How does a binder grip a surface where oily side chains lie among negatively charged ones? This site on the transposon-transfer assisting protein from Clostridium mixes isoleucines and aromatic rings, which favor burial, with glutamates and aspartates, which need water or a polar partner. The binder is a nanobody. All structures and binding effects described here come from computation, not experiment.

Target sequence: MKKSFNKEELTIMSFYNCDDRIKLINQLESVVENVDEVEIESEINEIVIKLKGMTNDEFKEIDFKNIIEIEEDI

Starting nanobody: EVQLVESGGGVVQPGGSLRLSCAASGFKFLLLDMYWYRQAAGIERELIASIDPVGEPYYVDSVKGRFTISRDNSENTMYLQMNSLRAEDTGLYYCTARILLYESGRFLLRLYWGQGTLVTVSS

This is the structural model for those sequences.
């Protein structure tokens, strides 16, 4: 369904972890304007669509357990 | 491809001000946490300030109240306003950023460093 987020989407959202759905939407829309990587831009745009299509109560139920363990280079 | 370029360093007298900039380019990335480090001669690099993707700042005690970190996400640029400079603020100031990349079909998080900009506070 449109409220389901995959692992990559949850990971991106976790970098902007906000308690407020509207704040998260606004932040993602702001940063996507400067993303030149097609895949990252596409992921952010899909996240925004899903967030806009859900209620605040549904947003609070999102589980960020299944995210990518990201390796950091020095 | 990905580059961090610091600018704004120079020579000032004690009590003076400088504004450092760090511009990120190479637009295949999502710019996350950004940091200012400084390194005085003979000393390890030390974190002095950071700012997260939503603009929340952090400062170490030695600069709190004197330095202000900020960022302009529309320009992928971070700033450090340094006021009331002291001799102990002399050093090489590095910009650092955590960047999310898409490479070979997957996301990677990498830490990038600029080359540094020199700040000298002397009478």
């Amino acid at each position: 369904m449109k409220k389901s987020f995959n692992k990559e989407e949850l990971t991106i959202m976790s970098f902007y972890n906000c308690d407020d759905r509207i704040k998260l939407i606004n932040q993602l829309e702001s940063v996507v304007e400067n993303v030149d990587e097609v895949e990252i831009e596409s992921e952010i745009n899909e996240i925004v669509i899903k967030l806009k299509g859900m209620t605040n109560d549904e947003f609070k139920e999102i589980d960020f357990k299944n995210i990518i363990e990201i390796e950091e280079d020095i | 491809e990905v580059q961090l370029v610091e600018s704004g360093g120079g020579v000032v007298q004690p009590g003076g001000s400088l504004r450092l900039s760090c511009a990120a380019s190479g637009f295949k990335f999502l710019l996350l946490d950004m940091y200012w480090y400084r390194q005085a001669a003979g000393i390890e690099r030390e974190l002095i300030a950071s700012i997260d993707p939503v603009g929340e700042p952090y400062y170490v005690d030695s600069v709190k109240g004197r330095f202000t970190i900020s960022r302009d996400n529309s320009e992928n640029t971070m700033y450090l306003q340094m006021n009331s400079l002291r001799a102990e603020d002399t050093g090489l100031y590095y910009c650092t950023a955590r960047i999310l990349l898409y490479e070979s079909g997957r996301f990677l998080l990498r830490l990038y460093w600029g080359q540094g900009t020199l700040v000298t506070v002397s009478s």

Residues are numbered sequentially along each chain, not by an antibody scheme. Each round mutates the parent, the best nanobody so far, in its binding loops CDR1, CDR2 or CDR3.

Round 1. Leu101 in CDR3 has no steady contact with the target. What does the smaller side chain of L101V do?

Result: The mutation is predicted to be harmless, and the parent stays. The variant cannot be placed reliably on the target, but leucine probably had little to lose.

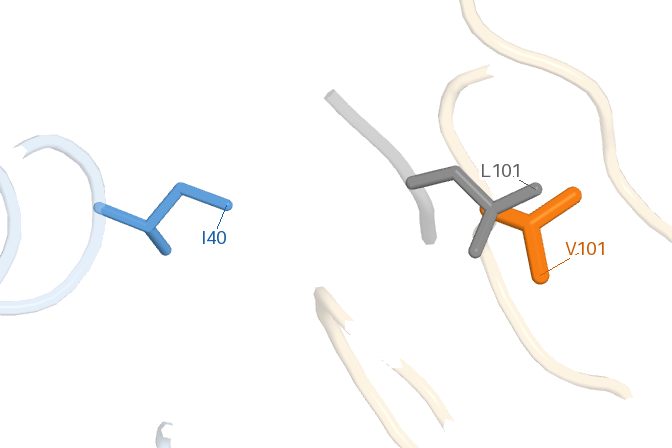
L101V near target Ile40, with the old side chain gray, the new one orange and target residues blue. These views use one predicted model apiece and draw its polar contacts as dashes; a bond that most other predictions lack is treated as absent in the text.

Round 2. Phe107 in CDR3 rests against target Glu8, Ile40 and Glu43. How does F107Q, an amide in place of a ring, compare?

Result: It ranks about level with the parent and is not kept. Its binding geometry is uncertain, though the tie suggests that the ring is dispensable.

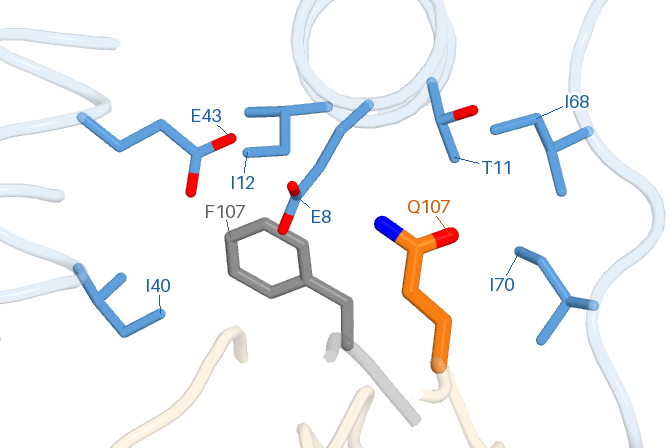
F107Q among target residues including Glu8, Ile40 and Glu43.

Round 3. Tyr102 in CDR3 lies against target Glu39 and Ile40. What follows from Y102N?

Result: This mutation is predicted to impair binding and is dropped. No dependable pose emerges, but short, polar asparagine plausibly covers less of the target helix than tyrosine does.

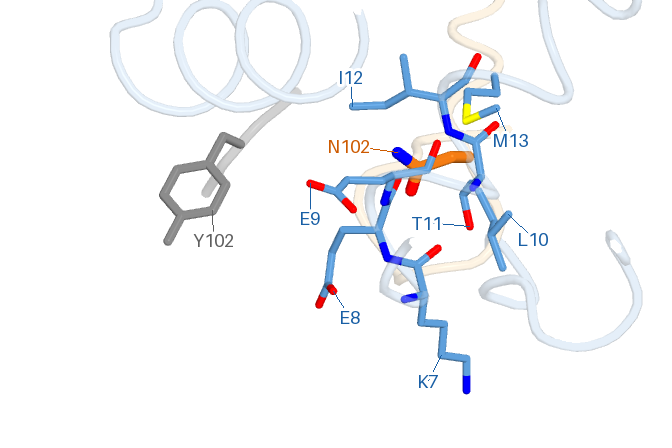
Y102N laid onto the parent's pose, with target residues Lys7 through Met13.

Round 4. Leu32 in CDR1 touches target Phe15. What happens with L32P, which constrains the backbone?

Result: The ranking hardly moves, so the parent remains. Proline only grazes Phe15, and the pose shifts. Binder Leu31 gains a backbone hydrogen bond to target Tyr16, and binder Asp52 bonds to target Gln27, while binder Arg110 loses its salt bridge to target Asp73. Such gains and losses may cancel.

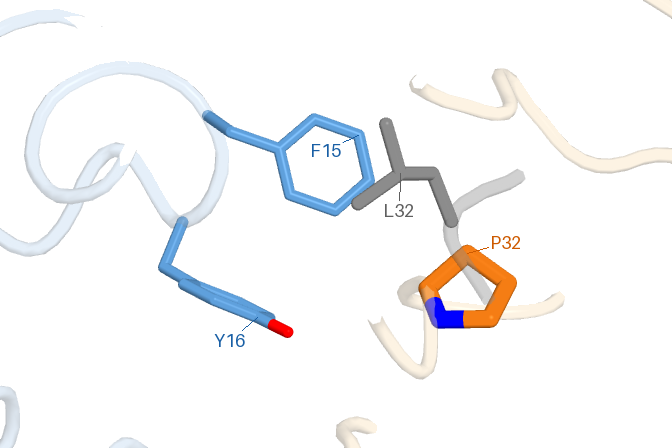
L32P beside target Phe15 and Tyr16.

Round 5. Arg98 in CDR3 makes no lasting contact with the target. How does R98L, trading charge for hydrocarbon, fare?

Result: It is predicted to improve binding greatly, and the variant becomes the parent. Leu98 packs against target Phe15 and Ile70, and binder Leu109 now reaches target Phe15 and Ile68. Leucine probably completes a nonpolar cluster where arginine would be costly to bury, outweighing the loss of the salt bridge from binder Arg110 to target Asp73.

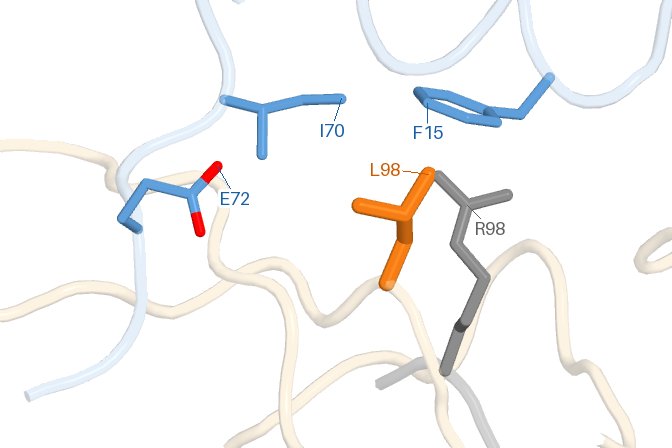
R98L with target Phe15, Ile70 and Glu72.

Round 6. Asp52 in CDR2 has no steady target partner, while binder Phe107 meets target Glu8, Glu39, Ile40 and Glu43. What do D52T and F107T do together?

Result: The pair ranks higher, and both are carried forward. Thr52 brushes target Phe15. Thr107 touches target Glu8 and Ile68 and hydrogen-bonds to Glu43, and the backbone of binder Lys28 bonds to target Asp36. Either offering a hydroxyl to a carboxylate or removing a negative charge near an acidic target could help, so neither mutation takes sole credit.

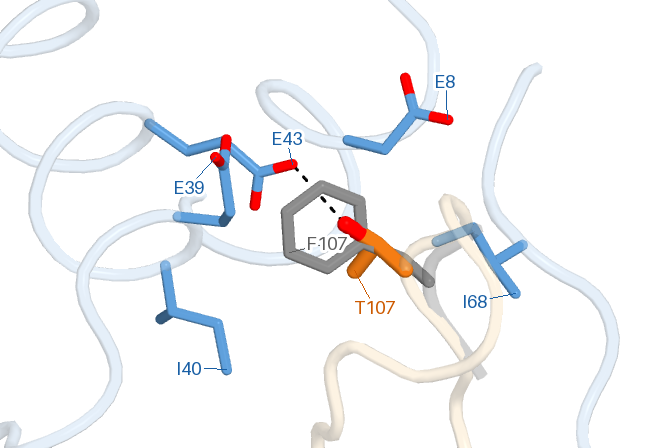
F107T with target Glu8, Glu39, Ile40, Glu43 and Ile68.

Round 7. Val54 in CDR2 sits against target Tyr16 and Gln27. What is the effect of V54Y?

Result: The variant ranks far lower and is discarded. It has no reliable pose to inspect, but a space that suits valine may be too tight for tyrosine.

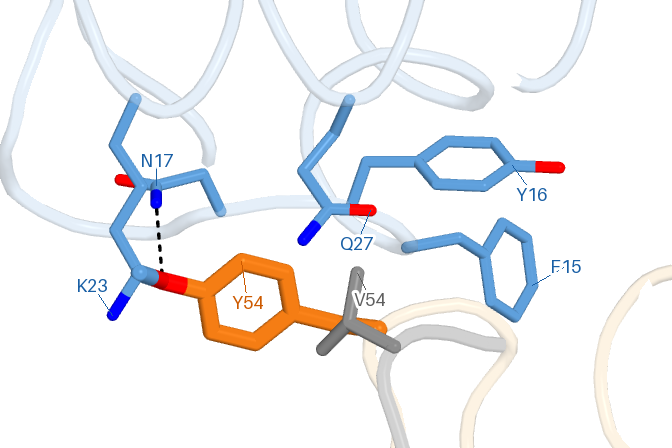
V54Y near target residues including Tyr16 and Gln27.

Round 8. Leu30 in CDR1 contacts target Val31 and Ile40, while Leu108 in CDR3 just skims target Glu71. How do L30M and L108I perform together?

Result: They are predicted to be very harmful, and neither is kept. The bound arrangement is uncertain. Suspicion falls on position 30, the more engaged of the two, but this round cannot separate them.

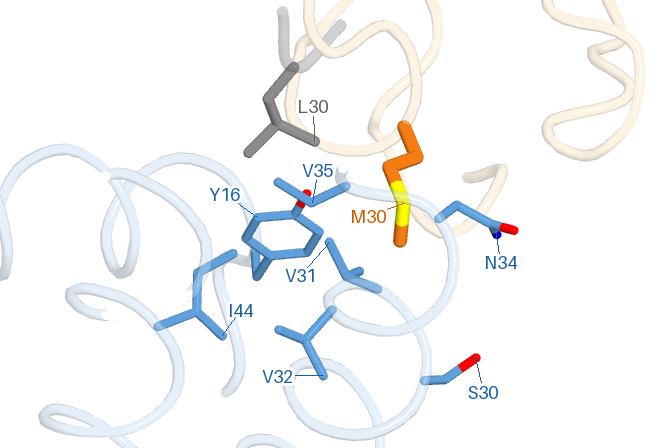
L30M laid onto the parent's pose, near target residues including Val31, Val35 and Ile44.

Round 9. Binder Leu108 has only that glancing contact with target Glu71. What does L108V do alone?

Result: It is predicted to be harmless, leaving the parent in place. Valine skims Glu71 too, although binder Leu30 loses touch with target Val31. This tolerance points further toward methionine as the trouble in round 8, without proving it.

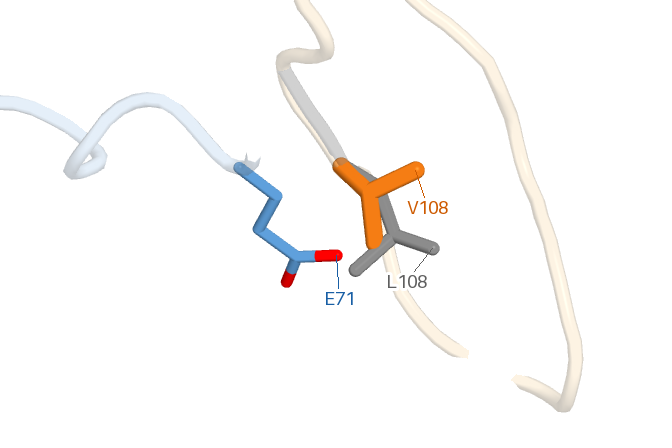
L108V beside target Glu71.

Round 10. Leu100 in CDR3 nestles against target Ile12 and Ile40. What comes of the larger side chain in L100W?

Result: The variant ranks lower, so leucine stays. Tryptophan keeps both isoleucines, reaches target Glu8, Thr11 and Ile68, and hydrogen-bonds to target Glu43. However, binder Thr107 loses its own bond to Glu43, binder Lys28 its bond to target Asp36, and binder Tyr102 its contact with target Glu37. The ring appears to gain contacts at its neighbors' expense.

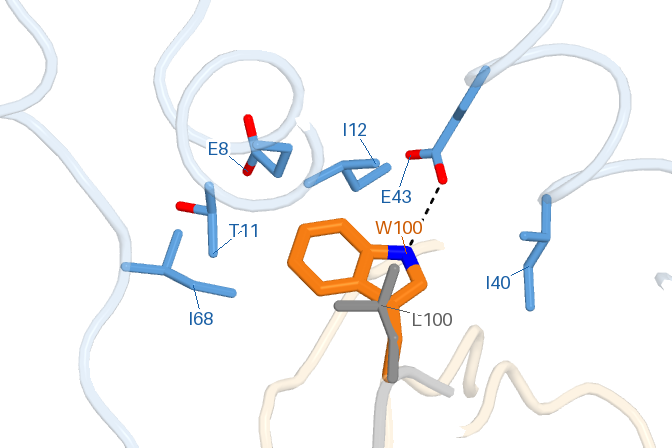
L100W with target Glu8, Thr11, Ile12, Ile40, Glu43 and Ile68.

Round 11. Binder Leu30 still packs against target Val31 and Ile40. Where does L30Y rank?

Result: It ranks far lower and is set aside. No trustworthy pose shows why, but together with round 8 this suggests that the patch favors leucine's branched shape over a longer or bulkier side chain.

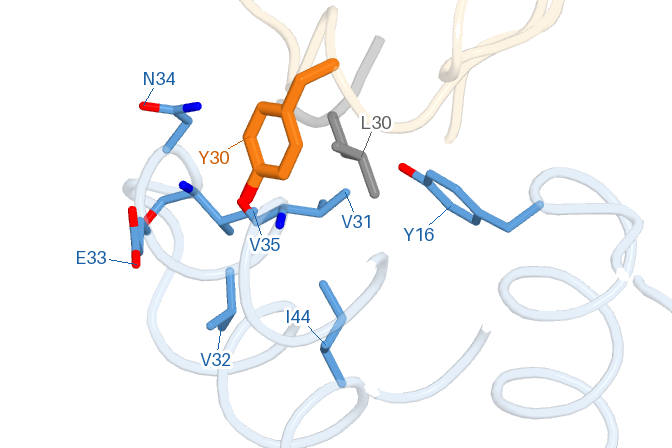
L30Y laid onto the parent's pose, near target residues including Tyr16, Val31 and Ile44.

Round 12. Phe29 in CDR1 makes only faint contact with target Asp36. What happens when F29G removes its side chain?

Result: The mutation is predicted to be helpful and joins the parent. Gly29 takes over the backbone hydrogen bond to Asp36 from binder Lys28. Binder Leu30 leaves target Val31 for Ile12 and Ile44, and binder Tyr102 gains target Ile40. Glycine's flexibility probably lets the loop settle with Leu30 among the isoleucines.

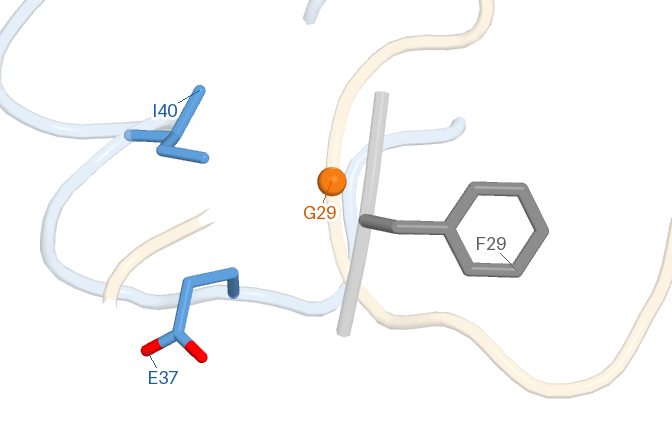
F29G near target Glu37 and Ile40.

Round 13. Arg110 in CDR3 touches target Glu71 and Asp73, forming a salt bridge with Glu71. How does R110K, which keeps the charge, compare?

Result: Predicted binding is about unchanged, and arginine is retained. Lysine scarcely reaches Glu71, and binder Arg106 also loses its bridge to that residue. These salt bridges seem to add little, perhaps because water competes for the charges.

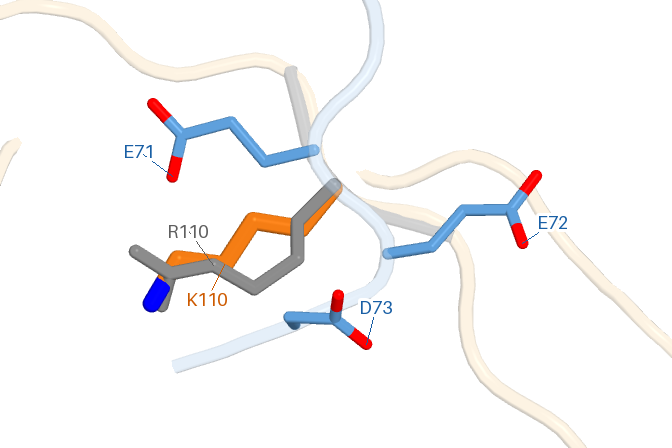
R110K with target Glu71, Glu72 and Asp73.

Round 14. In CDR1, the Gly29 backbone bonds to target Asp36, and Asp33 leans on target Phe15. What do G29R and D33K, both adding positive charge, bring?

Result: Together they are predicted to impair binding severely, and the parent stands. Lys33 still touches Phe15, but Arg29 only grazes Asp36, and binder Leu30 loses target Ile12 and Ile44. Complementary charge apparently cannot make up for disturbed packing, though either mutation could be responsible.

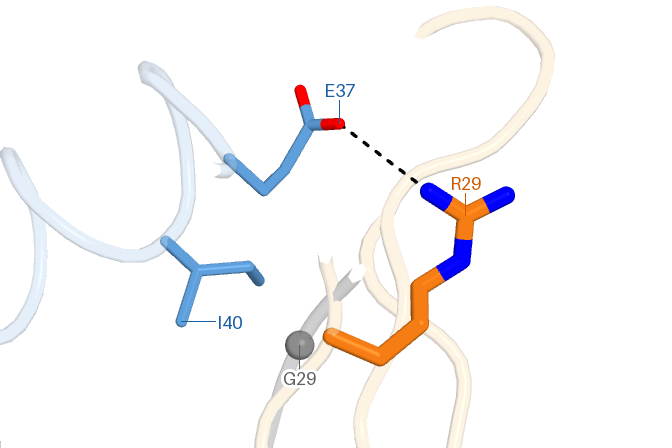
G29R near target Glu37 and Ile40.

Round 15. Binder Gly29 meets target Asp36 through its backbone. What does the added methyl group of G29A do?

Result: It is predicted to be harmful, so glycine stays. Alanine loses the hydrogen bond and only brushes target Ile40. Since phenylalanine also ranks below glycine, the loop likely needs a bend or close approach that side chains hinder.

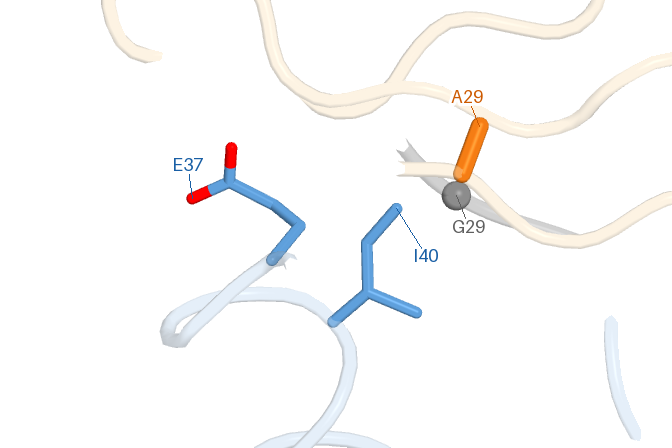
G29A near target Glu37 and Ile40.

Round 16. Binder Leu32 now contacts both Phe15 and Tyr16 of the target. How does L32Y fare beside these rings?

Result: This variant ranks far lower and is dropped. Tyrosine hardly touches Phe15. Other contacts form, including binder Leu100 with Phe15, but binder Leu30 loses target Ile12 and Ile40, and binder Lys28 loses target Asp36. The larger side chain may lever CDR1 out of place.

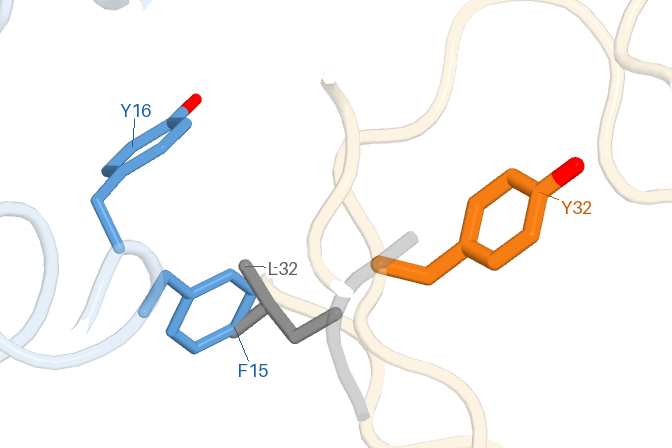
L32Y beside target Phe15 and Tyr16.

Round 17. With binder Leu32 against the same target Phe15 and Tyr16, what about the smaller ring of L32H?

Result: Histidine is predicted to impair binding, and leucine remains. His32 keeps Phe15 but not Tyr16, and binder Asp33, Pro53 and Leu98 all lose contact with Phe15. Flat aromatic rings seem to fit poorly here, whereas compact, aliphatic proline is tolerated in the starting design.

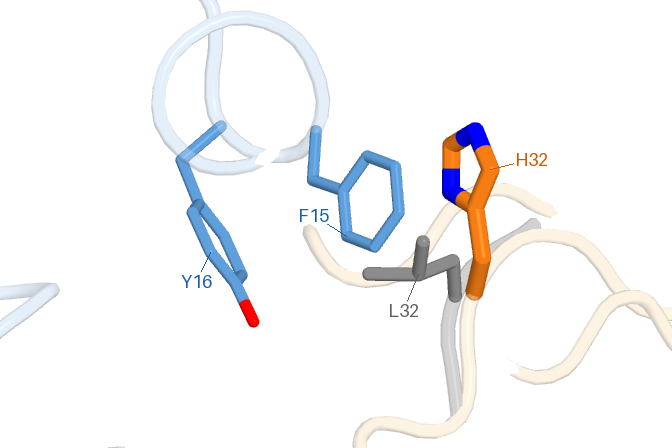
L32H beside target Phe15 and Tyr16.

Round 18. Lys28 in CDR1 touches target Asp36, and binder Tyr102 spans target Glu37, Glu39 and Ile40. What is the joint effect of K28Y and Y102N?

Result: The pair ranks lower and is not adopted. Tyr28 touches both Asp36 and Glu37, while Asn102 keeps the glutamates but loses Ile40. Y102N also ranks lower alone in round 3, making that lost nonpolar contact a likely cause. The effect of K28Y by itself is unknown.

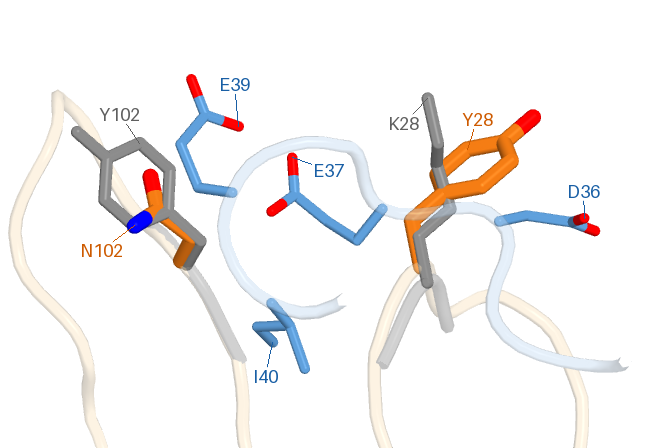
K28Y and Y102N with target Asp36, Glu37, Glu39 and Ile40.

The best design overall carries R98L, D52T, F107T and F29G. It ranks far higher than the start, and its interface is predicted with confidence.

Final nanobody: EVQLVESGGGVVQPGGSLRLSCAASGFKGLLLDMYWYRQAAGIERELIASITPVGEPYYVDSVKGRFTISRDNSENTMYLQMNSLRAEDTGLYYCTALILLYESGRTLLRLYWGQGTLVTVSS

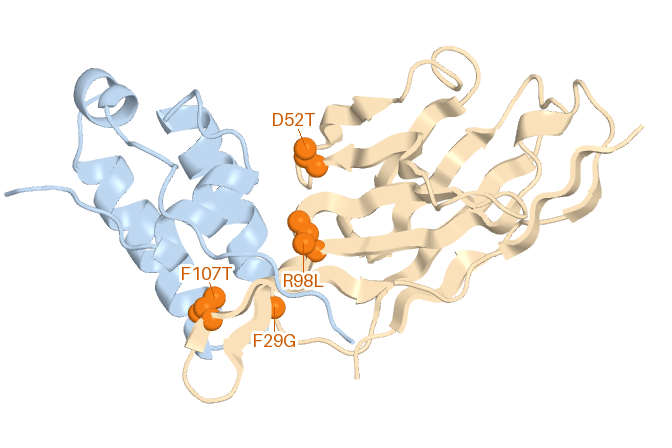
The final complex, with the target pale blue, the binder pale orange and side chains that differ from the start as orange spheres.

What, then, does this target want from a binder? The predictions favor closely fitted nonpolar side chains. Binder Leu32, Pro53, Leu98 and Leu109 surround target Phe15, with compact Val54 against target Tyr16. Binder Leu30 and Leu100 cover target Ile12 and Ile40, and the ring of binder Tyr102 adds cover on Ile40.

Toward the acidic residues, the predictions favor well-placed hydrogen bonds. Glycine at binder position 29 offers its backbone to target Asp36, and binder Thr107, favored together with Thr52, bonds to target Glu43. Binder Leu109 and Leu111 pair backbone to backbone with the target's tail around Glu71. Binder positions 101, 108 and 110 tolerate the conservative mutations tried.

The predictions disfavor aromatic replacements at binder positions 30, 32, 54 and 100, arginine at 98, asparagine at 102, and a side chain at 29. Acidic as this target is, they favor preserving nonpolar fit over adding positive charge.